Our target was a thioredoxin domain-containing protein from Prevotellaceae.

Target sequence: MMKKLIMGVLMLLGLTTNAMAEDLDSLYAQSLLKVGTQAPNFELPTPEGKKVQLSDFKGKYVLIDFWASWCPDCRRISPNVEAIAKEYQGKDLAVVAVSFDIDKEAWVKYINRNGAPINEVHVSELKKMKESAVAKAFGVQWIPSLYLLDKDGKVLLATVEVSKVEAMVKTLMK

Starting minibinder sequence: QSEESLRRMRRALRRLIARLLARGDPRSLMIIRQIASIYEESGGEDFESMADFLRRVYQFLANMTDDDEDEEEIEELFNAVQ

Co-folded model of the target and the binder:
Amino acid sequence: MMKKLIMGVLMLLGLTTNAMAEDLDSLYAQSLLKVGTQAPNFELPTPEGKKVQLSDFKGKYVLIDFWASWCPDCRRISPNVEAIAKEYQGKDLAVVAVSFDIDKEAWVKYINRNGAPINEVHVSELKKMKESAVAKAFGVQWIPSLYLLDKDGKVLLATVEVSKVEAMVKTLMK
Amino acid sequence: QSEESLRRMRRALRRLIARLLARGDPRSLMIIRQIASIYEESGGEDFESMADFLRRVYQFLANMTDDDEDEEEIEELFNAVQ
Repeated sequence: MMKKLIMGVLMLLGLTTNAMAEDLDSLYAQSLLKVGTQAPNFELPTPEGKKVQLSDFKGKYVLIDFWASWCPDCRRISPNVEAIAKEYQGKDLAVVAVSFDIDKEAWVKYINRNGAPINEVHVSELKKMKESAVAKAFGVQWIPSLYLLDKDGKVLLATVEVSKVEAMVKTLMK
Repeated sequence: QSEESLRRMRRALRRLIARLLARGDPRSLMIIRQIASIYEESGGEDFESMADFLRRVYQFLANMTDDDEDEEEIEELFNAVQ
């Protein structure tokens, strides 16, 4: 009964196809920083307490993944982000994942679910998205939200669609 | 007791979905899609699976919204999993 309700609602709304994915930025990315904007700096701890600044990555392209382990869409695209990080290991691409988890154990359990992360830097304020100064600075009102920065820290892409990141990284890293 | 709790959980979920559909705005429709994703991850309609599903929906909503109307829906869902 519950399965029929949920699937029936999805069918009525047309939410089971790629058509939704193509329109998502027009609906959910309008508050994100514009292309060409200098990304604000941040300093956030890793799970081990090491402080990491976004400015530490100047000289490389940077993929910033704003996510949380409690976010279903974030979990769905985690393999895509992880694949990018692994594919470009040792290249001029840094992958920085900023989590809005408030439960450190849930956060750490998820990032290690398949063994230690490969070529990903994980940081968090351990605050809800709407209470996060970093979320406010980057205009993040929906997750996942993804930024791709050039080597000077300027926004090349701001999107809620991982497929756009995949396409651009492929072009940049030829 | 488990069956009564399960009925309360199902009723809370139906009310939530109905309110989101009535709003019909893009944010509300995407929330419904995320609820469907959480449902697919929960693996069943027995009491423990439904309780886990609703706790995850509650967690998702509590982190994503500060709208007063959404807060009522969050409280209904929280009370249903008590």

All structures and binding effects here were computed rather than measured, and would need experiments to confirm them.

## Candidate 1

We began with the binder variant Arg14→Glu + Phe60→Tyr, which was predicted to associate with the target more readily than the starting design. In binder helix 3, Tyr60 kept the ring's contacts with target Trp70 and Pro72 and added Cys71. Position 14 lay against target Leu5 with either charge, while binder Arg33 lost a close approach to the like-charged target Arg76. Either substitution could have been responsible, and both entered the parent sequence, our best design so far.

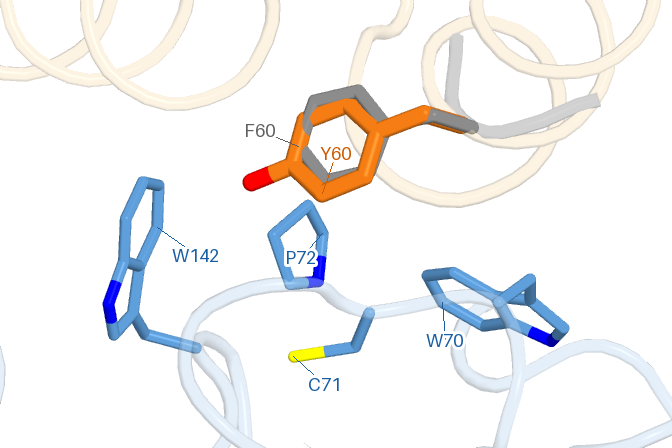
Phe60→Tyr beside target Trp70, Cys71 and Pro72, with the old side chain gray, the new one orange and target residues blue. The close-ups each come from a single predicted structure, whose polar contacts are dashed; the discussion ignores those that don't recur across predictions.

## Candidate 2

With Leu29→Ile + Met30→Arg, recognition of the target was expected to continue essentially unaltered. Both sat in binder helix 2, where Ile29 still touched target Leu13. Arg30 stayed against target Tyr28 and Trp142, adding a salt bridge to Asp73 and a hydrogen bond to the Ile143 backbone. Perhaps the cost of stripping water from arginine offset those bonds. The parent sequence stood.

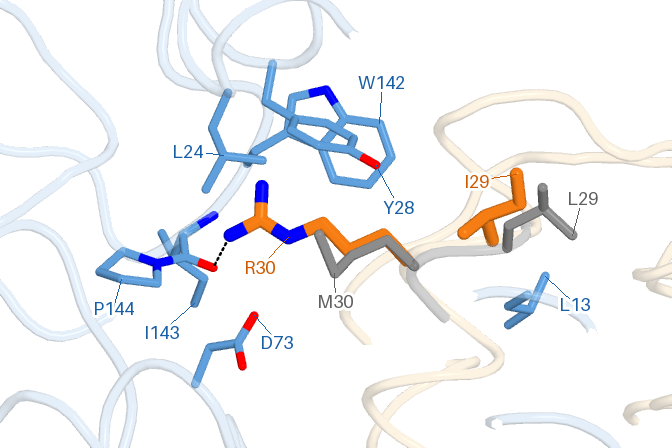
Leu29→Ile + Met30→Arg, with target residues including Leu13, Tyr28, Asp73 and Trp142.

## Candidate 3

Next came Leu21→Trp in binder helix 1, and the computed outcome was no real change in binding. Leucine had only grazed target Val9, whereas tryptophan rested on target Leu12 and Leu13. Reaching more of that hydrophobic helix brought no evident advantage, and leucine stayed.

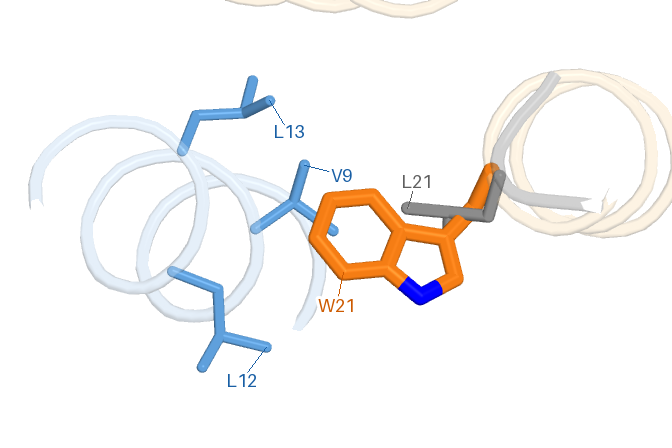
Leu21→Trp beside target Val9, Leu12 and Leu13.

## Candidate 4

After Leu13→Val + Asn63→Phe + Met64→Leu, the interface was predicted to be far less stable. In the parent sequence, Leu13 had touched target Met2, Asn63 had met target Trp70, and Met64 had nestled among target Trp70, Met129 and Trp142. The variant could not be placed reliably on the target, so we had no new contacts to inspect. It was dropped.

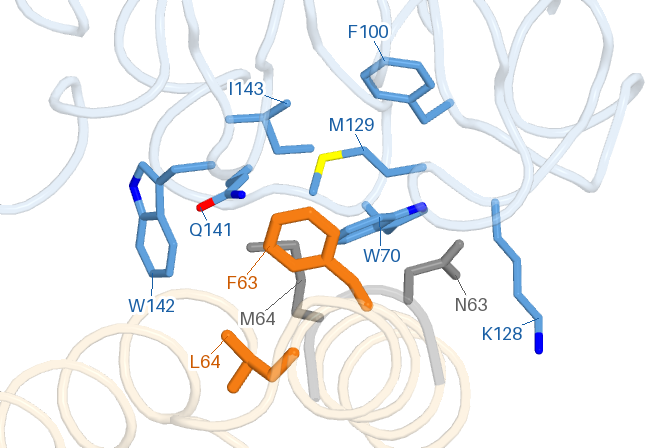
Asn63→Phe + Met64→Leu, with target residues including Trp70, Met129 and Trp142.

## Candidate 5

We then looked at Asn63→Thr + Met64→Leu, and the prediction was sharply reduced binding. Again no trustworthy complex emerged, and the pair was discarded. Binder Leu13 was intact this time, so altering these two helix 3 neighbors of target Trp70 was enough for a large loss, though their individual shares were unresolved.

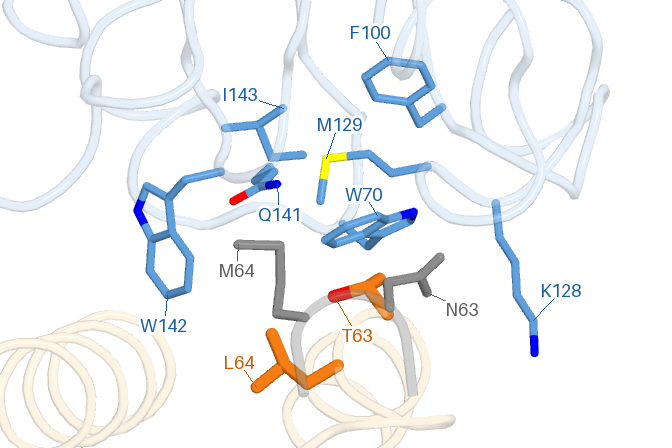
Asn63→Thr + Met64→Leu, with target residues including Trp70, Met129 and Trp142.

## Candidate 6

As for Leu13→Phe + Leu29→Gln + Glu41→Gln, this binder was modelled as holding the target far more loosely. Phe13 reached target Leu5 and Ile6 as well as Met2, but binder Arg10 and Ile17 lost their respective contacts with target Met2 and Leu5, possibly through crowding. Polar Gln29 scarcely met target Leu13, and neutral Gln41 gave up the salt bridge to target Arg75. Any of these could have hurt, and none of the substitutions was kept.

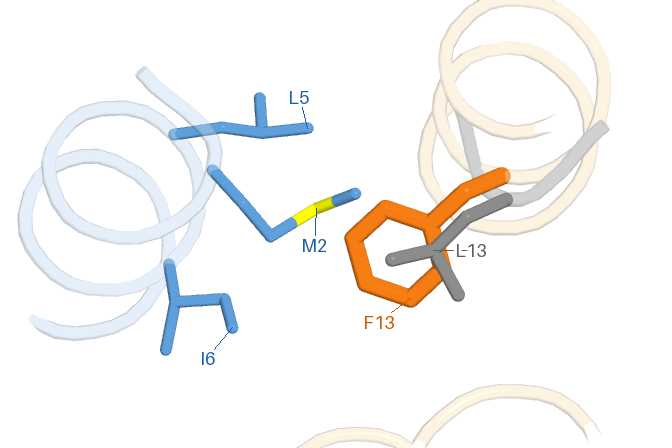
Binder Leu13→Phe beside target Met2, Leu5 and Ile6.

## Candidate 7

The Arg10→Ser + Ile17→Val variant was predicted to associate about as readily as the parent sequence. Both helix 1 side chains became shorter: Ser10 only brushed target Met2, and Val17 kept target Leu5 but lost Val9. Elsewhere, binder Glu45 loosened its hold on target Met2 and Lys3, while binder Ile31 picked up target Trp142. The trimming seemed tolerated, but was not carried forward.

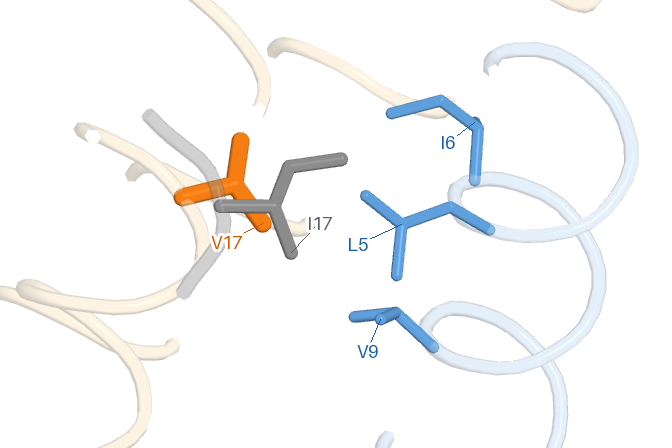
Ile17→Val beside target Leu5, Ile6 and Val9.

## Candidate 8

With Glu41→Ile + Tyr60→Asn, recognition was expected to deteriorate severely. No dependable bound arrangement was found. Isoleucine could not have maintained the salt bridge to target Arg75, and asparagine lacked the ring that had covered target Trp70, Cys71 and Pro72. Either loss was a plausible cause, and the parent sequence remained.

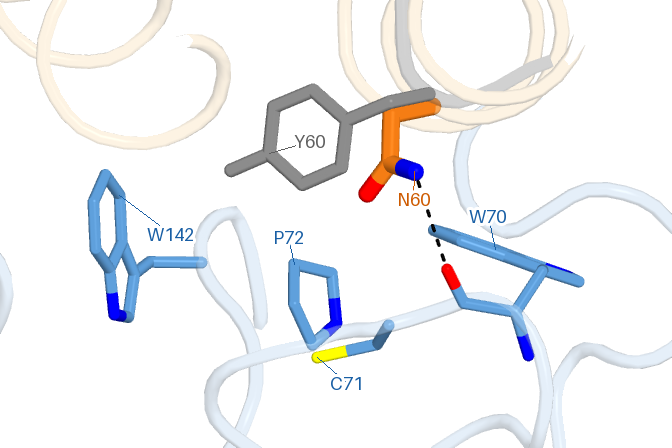
Tyr60→Asn, with target Trp70, Cys71, Pro72 and Trp142.

## Candidate 9

A single substitution, Ile32→Leu, was made in binder helix 2, and the computed outcome was an improvement. Both isomers lay against target Val9 and Leu13. Leucine generally suits a helix better, and its different branching may have eased the fit. Binder Pro26 and Phe53 gained contacts with target Tyr28 and Met2, respectively, although binder Arg27 drew near the positive target Lys130. Leu32 joined the parent sequence.

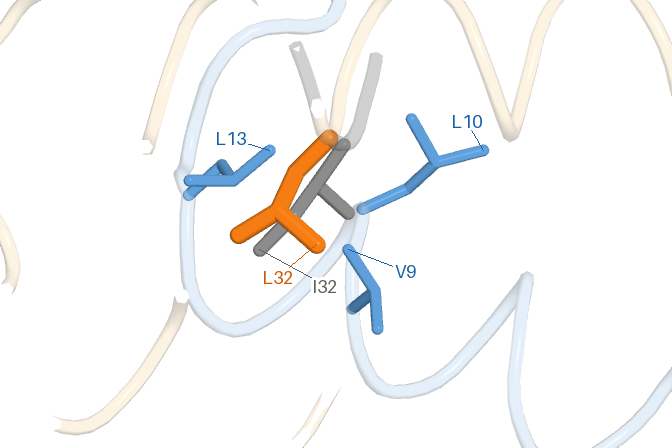
Ile32→Leu beside target Val9, Leu10 and Leu13.

## Candidate 10

After Leu21→Ile, the modelled interface was about as stable as before. Binder position 21 by now rested on target Leu12, and isoleucine did the same. As with tryptophan earlier, another hydrophobic side chain seemed to serve equally well. The parent sequence kept leucine.

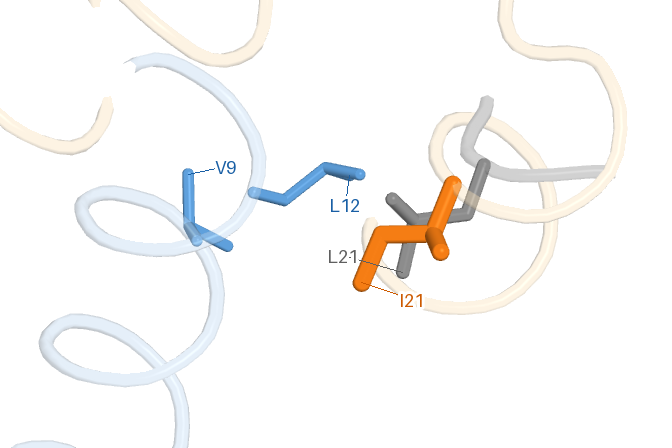
Leu21→Ile beside target Val9 and Leu12.

## Candidate 11

We turned to Met50→Leu in binder helix 3, and the prediction was no appreciable effect. The shorter leucine hardly reached target Met2, and binder Phe53 lost that contact too. Binder Arg27 also moved away from target Lys130, so the lost packing may have been minor or balanced by less repulsion. Methionine stayed.

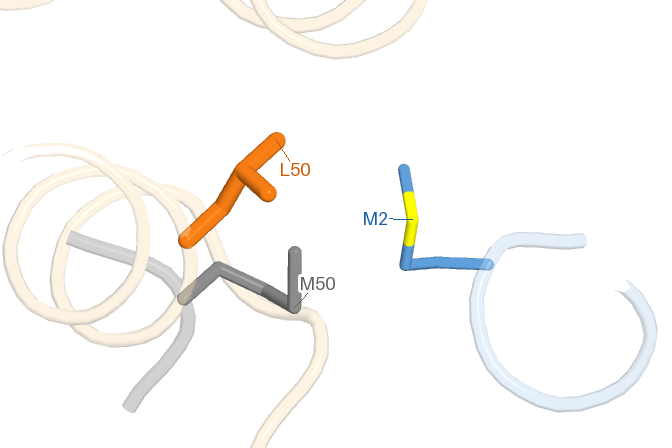
Met50→Leu beside target Met2.

## Candidate 12

As for Arg27→Lys + Tyr60→Phe, the binder was predicted to hold the target more loosely. Lys27 lost arginine's contact with target Trp142 and only skimmed Tyr28. Phe60 touched target Trp70 and Pro72 just as tyrosine had, but hydrogen bonds from binder Gln34 to target Asp73 and from binder Ala62 to target Lys128 disappeared. Together with the first candidate, this suggested a preference for tyrosine without isolating it. Neither substitution was retained.

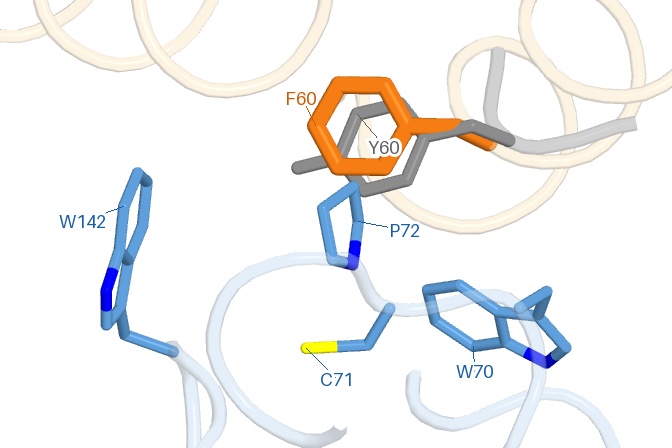
Tyr60→Phe beside target Trp70, Cys71, Pro72 and Trp142.

## Candidate 13

The Ile38→Arg variant was computed to associate far less readily than the parent sequence. Isoleucine, in binder helix 2, had sat against target Pro72, and with arginine no convincing complex formed. A long, charged side chain was probably hard to accommodate against that nonpolar ring. The substitution was rejected.

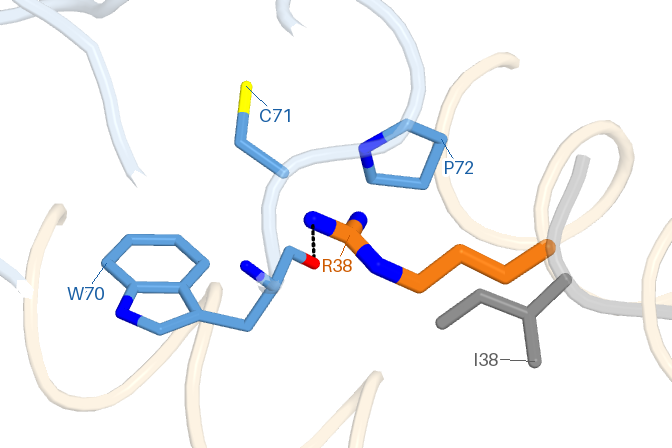
Ile38→Arg, with target Trp70, Cys71 and Pro72.

## Candidate 14

With Ala36→Ser + Met64→Leu, recognition was expected to deteriorate. Ser36 still met target Leu10, but Leu64 made no consistent contact where methionine had touched target Trp70, Met129 and Trp142. Binder Gln59 also lost target Trp70. Methionine's flexible reach likely mattered, although placing a polar serine against leucine might also have cost something. The pair was set aside.

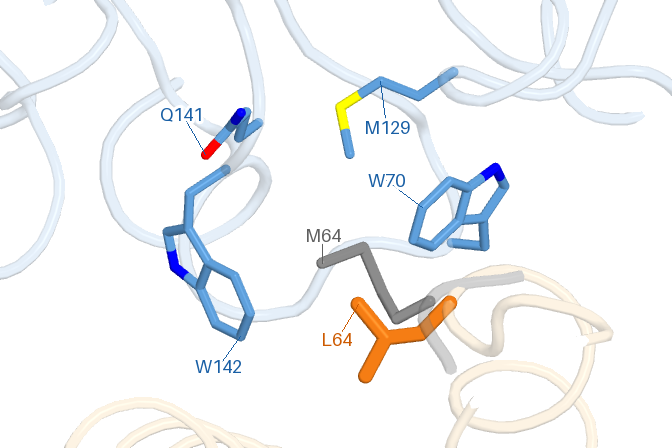
Met64→Leu, with target Trp70, Met129, Gln141 and Trp142.

## Candidate 15

Next came Leu21→Ile + Ile38→Leu + Ala62→Asp, and the predicted outcome was an improvement. Ile21 stayed on target Leu12, and Leu38 on target Pro72. In binder helix 3, Asp62 preserved a backbone hydrogen bond to target Lys128 and added a salt bridge with it. That charge pair was an attractive explanation, especially as Leu21→Ile had been neutral alone, but Leu38 could also have contributed. All three entered the parent sequence.

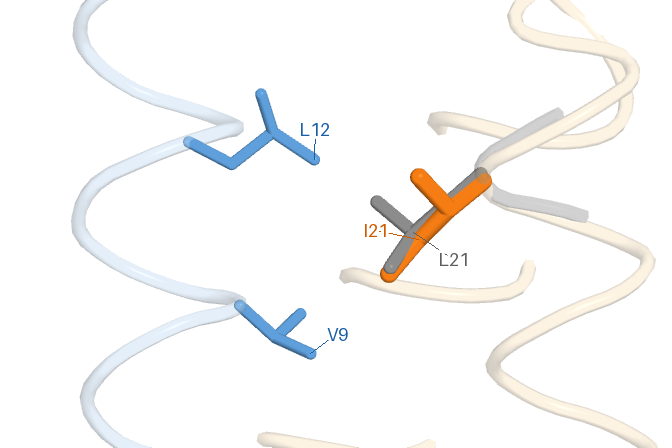
Leu21→Ile, with target Val9 and Leu12.

## Candidate 16

After Gln34→Asn + Thr65→Met, the modelled interface was about as stable as before. Though shorter, Asn34 preserved the packing against target Pro72 and Asp73 and the hydrogen bonding to Asp73. Met65, in a binder loop, gained a backbone hydrogen bond to target Lys130, while binder Tyr39 lost one to the target Lys3 backbone. Gains and losses may have cancelled, and the parent sequence was unchanged.

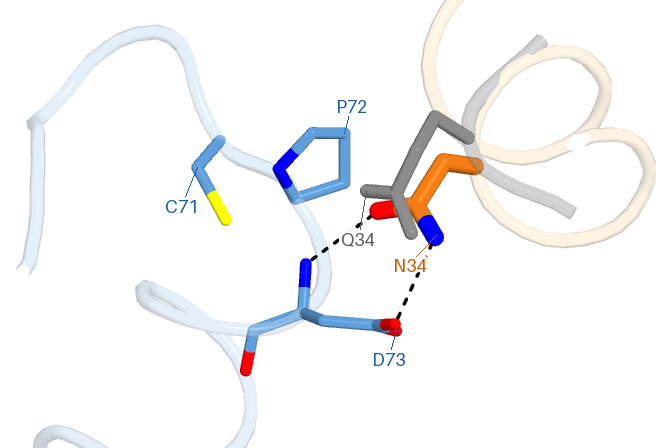
Gln34→Asn beside target Cys71, Pro72 and Asp73.

## Candidate 17

We looked at Phe53→Lys in binder helix 3, and the prediction was reduced binding. Neither side chain touched the target consistently, so direct contacts did not explain it. Elsewhere, several contacts appeared while binder Pro26 lost packing on target Tyr28 and binder Leu32 lost target Val9. Lysine may have disturbed the packing of the binder's own helices. Phenylalanine stayed.

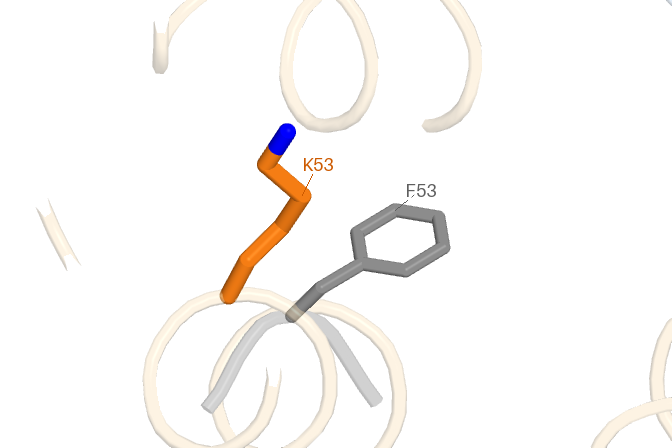
Phe53→Lys, with the old binder laid onto the new pose and no target residue close enough to draw.

## The resulting design

The best design overall was candidate 15, carrying Arg14→Glu + Leu21→Ile + Ile32→Leu + Ile38→Leu + Phe60→Tyr + Ala62→Asp. It was predicted to bind far better than the starting design, with a confidently modelled interface.

Final sequence: QSEESLRRMRRALERLIARLIARGDPRSLMILRQIASLYEESGGEDFESMADFLRRVYQYLDNMTDDDEDEEEIEELFNAVQ

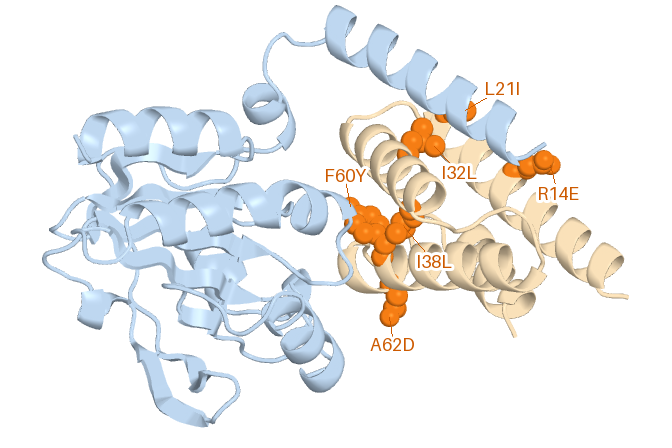
The whole final complex, with the target pale blue, the binder pale orange and side chains that differ from the start as orange spheres.

So what did this target want? Along its hydrophobic N-terminal helix, the predictions favored nonpolar partners, most clearly leucine at binder position 32 against target Val9 and Leu13. Binder Leu13, Ile17, Leu29, Ala36 and Tyr39 lined that same helix, and position 21 accepted each hydrophobic residue tried.

Around target Trp70, Pro72 and Trp142, they favored leucine or isoleucine at binder position 38, an aromatic ring at 60, probably tyrosine, and Asn63 beside a flexible Met64. Polar partners completed the preferred interface: an amide at binder position 34 for target Asp73, and acids at 41 and 62 for target Arg75 and Lys128. Most of these preferences rested on combined substitutions.

The predictions argued directly against arginine at binder position 38 and lysine at 53. Less directly, they warned against leucine at 64 and against removing the acid at 41, since every candidate doing either fared worse. Extra contacts alone did not ensure better predicted binding; the gains came with the existing hydrophobic packing largely preserved.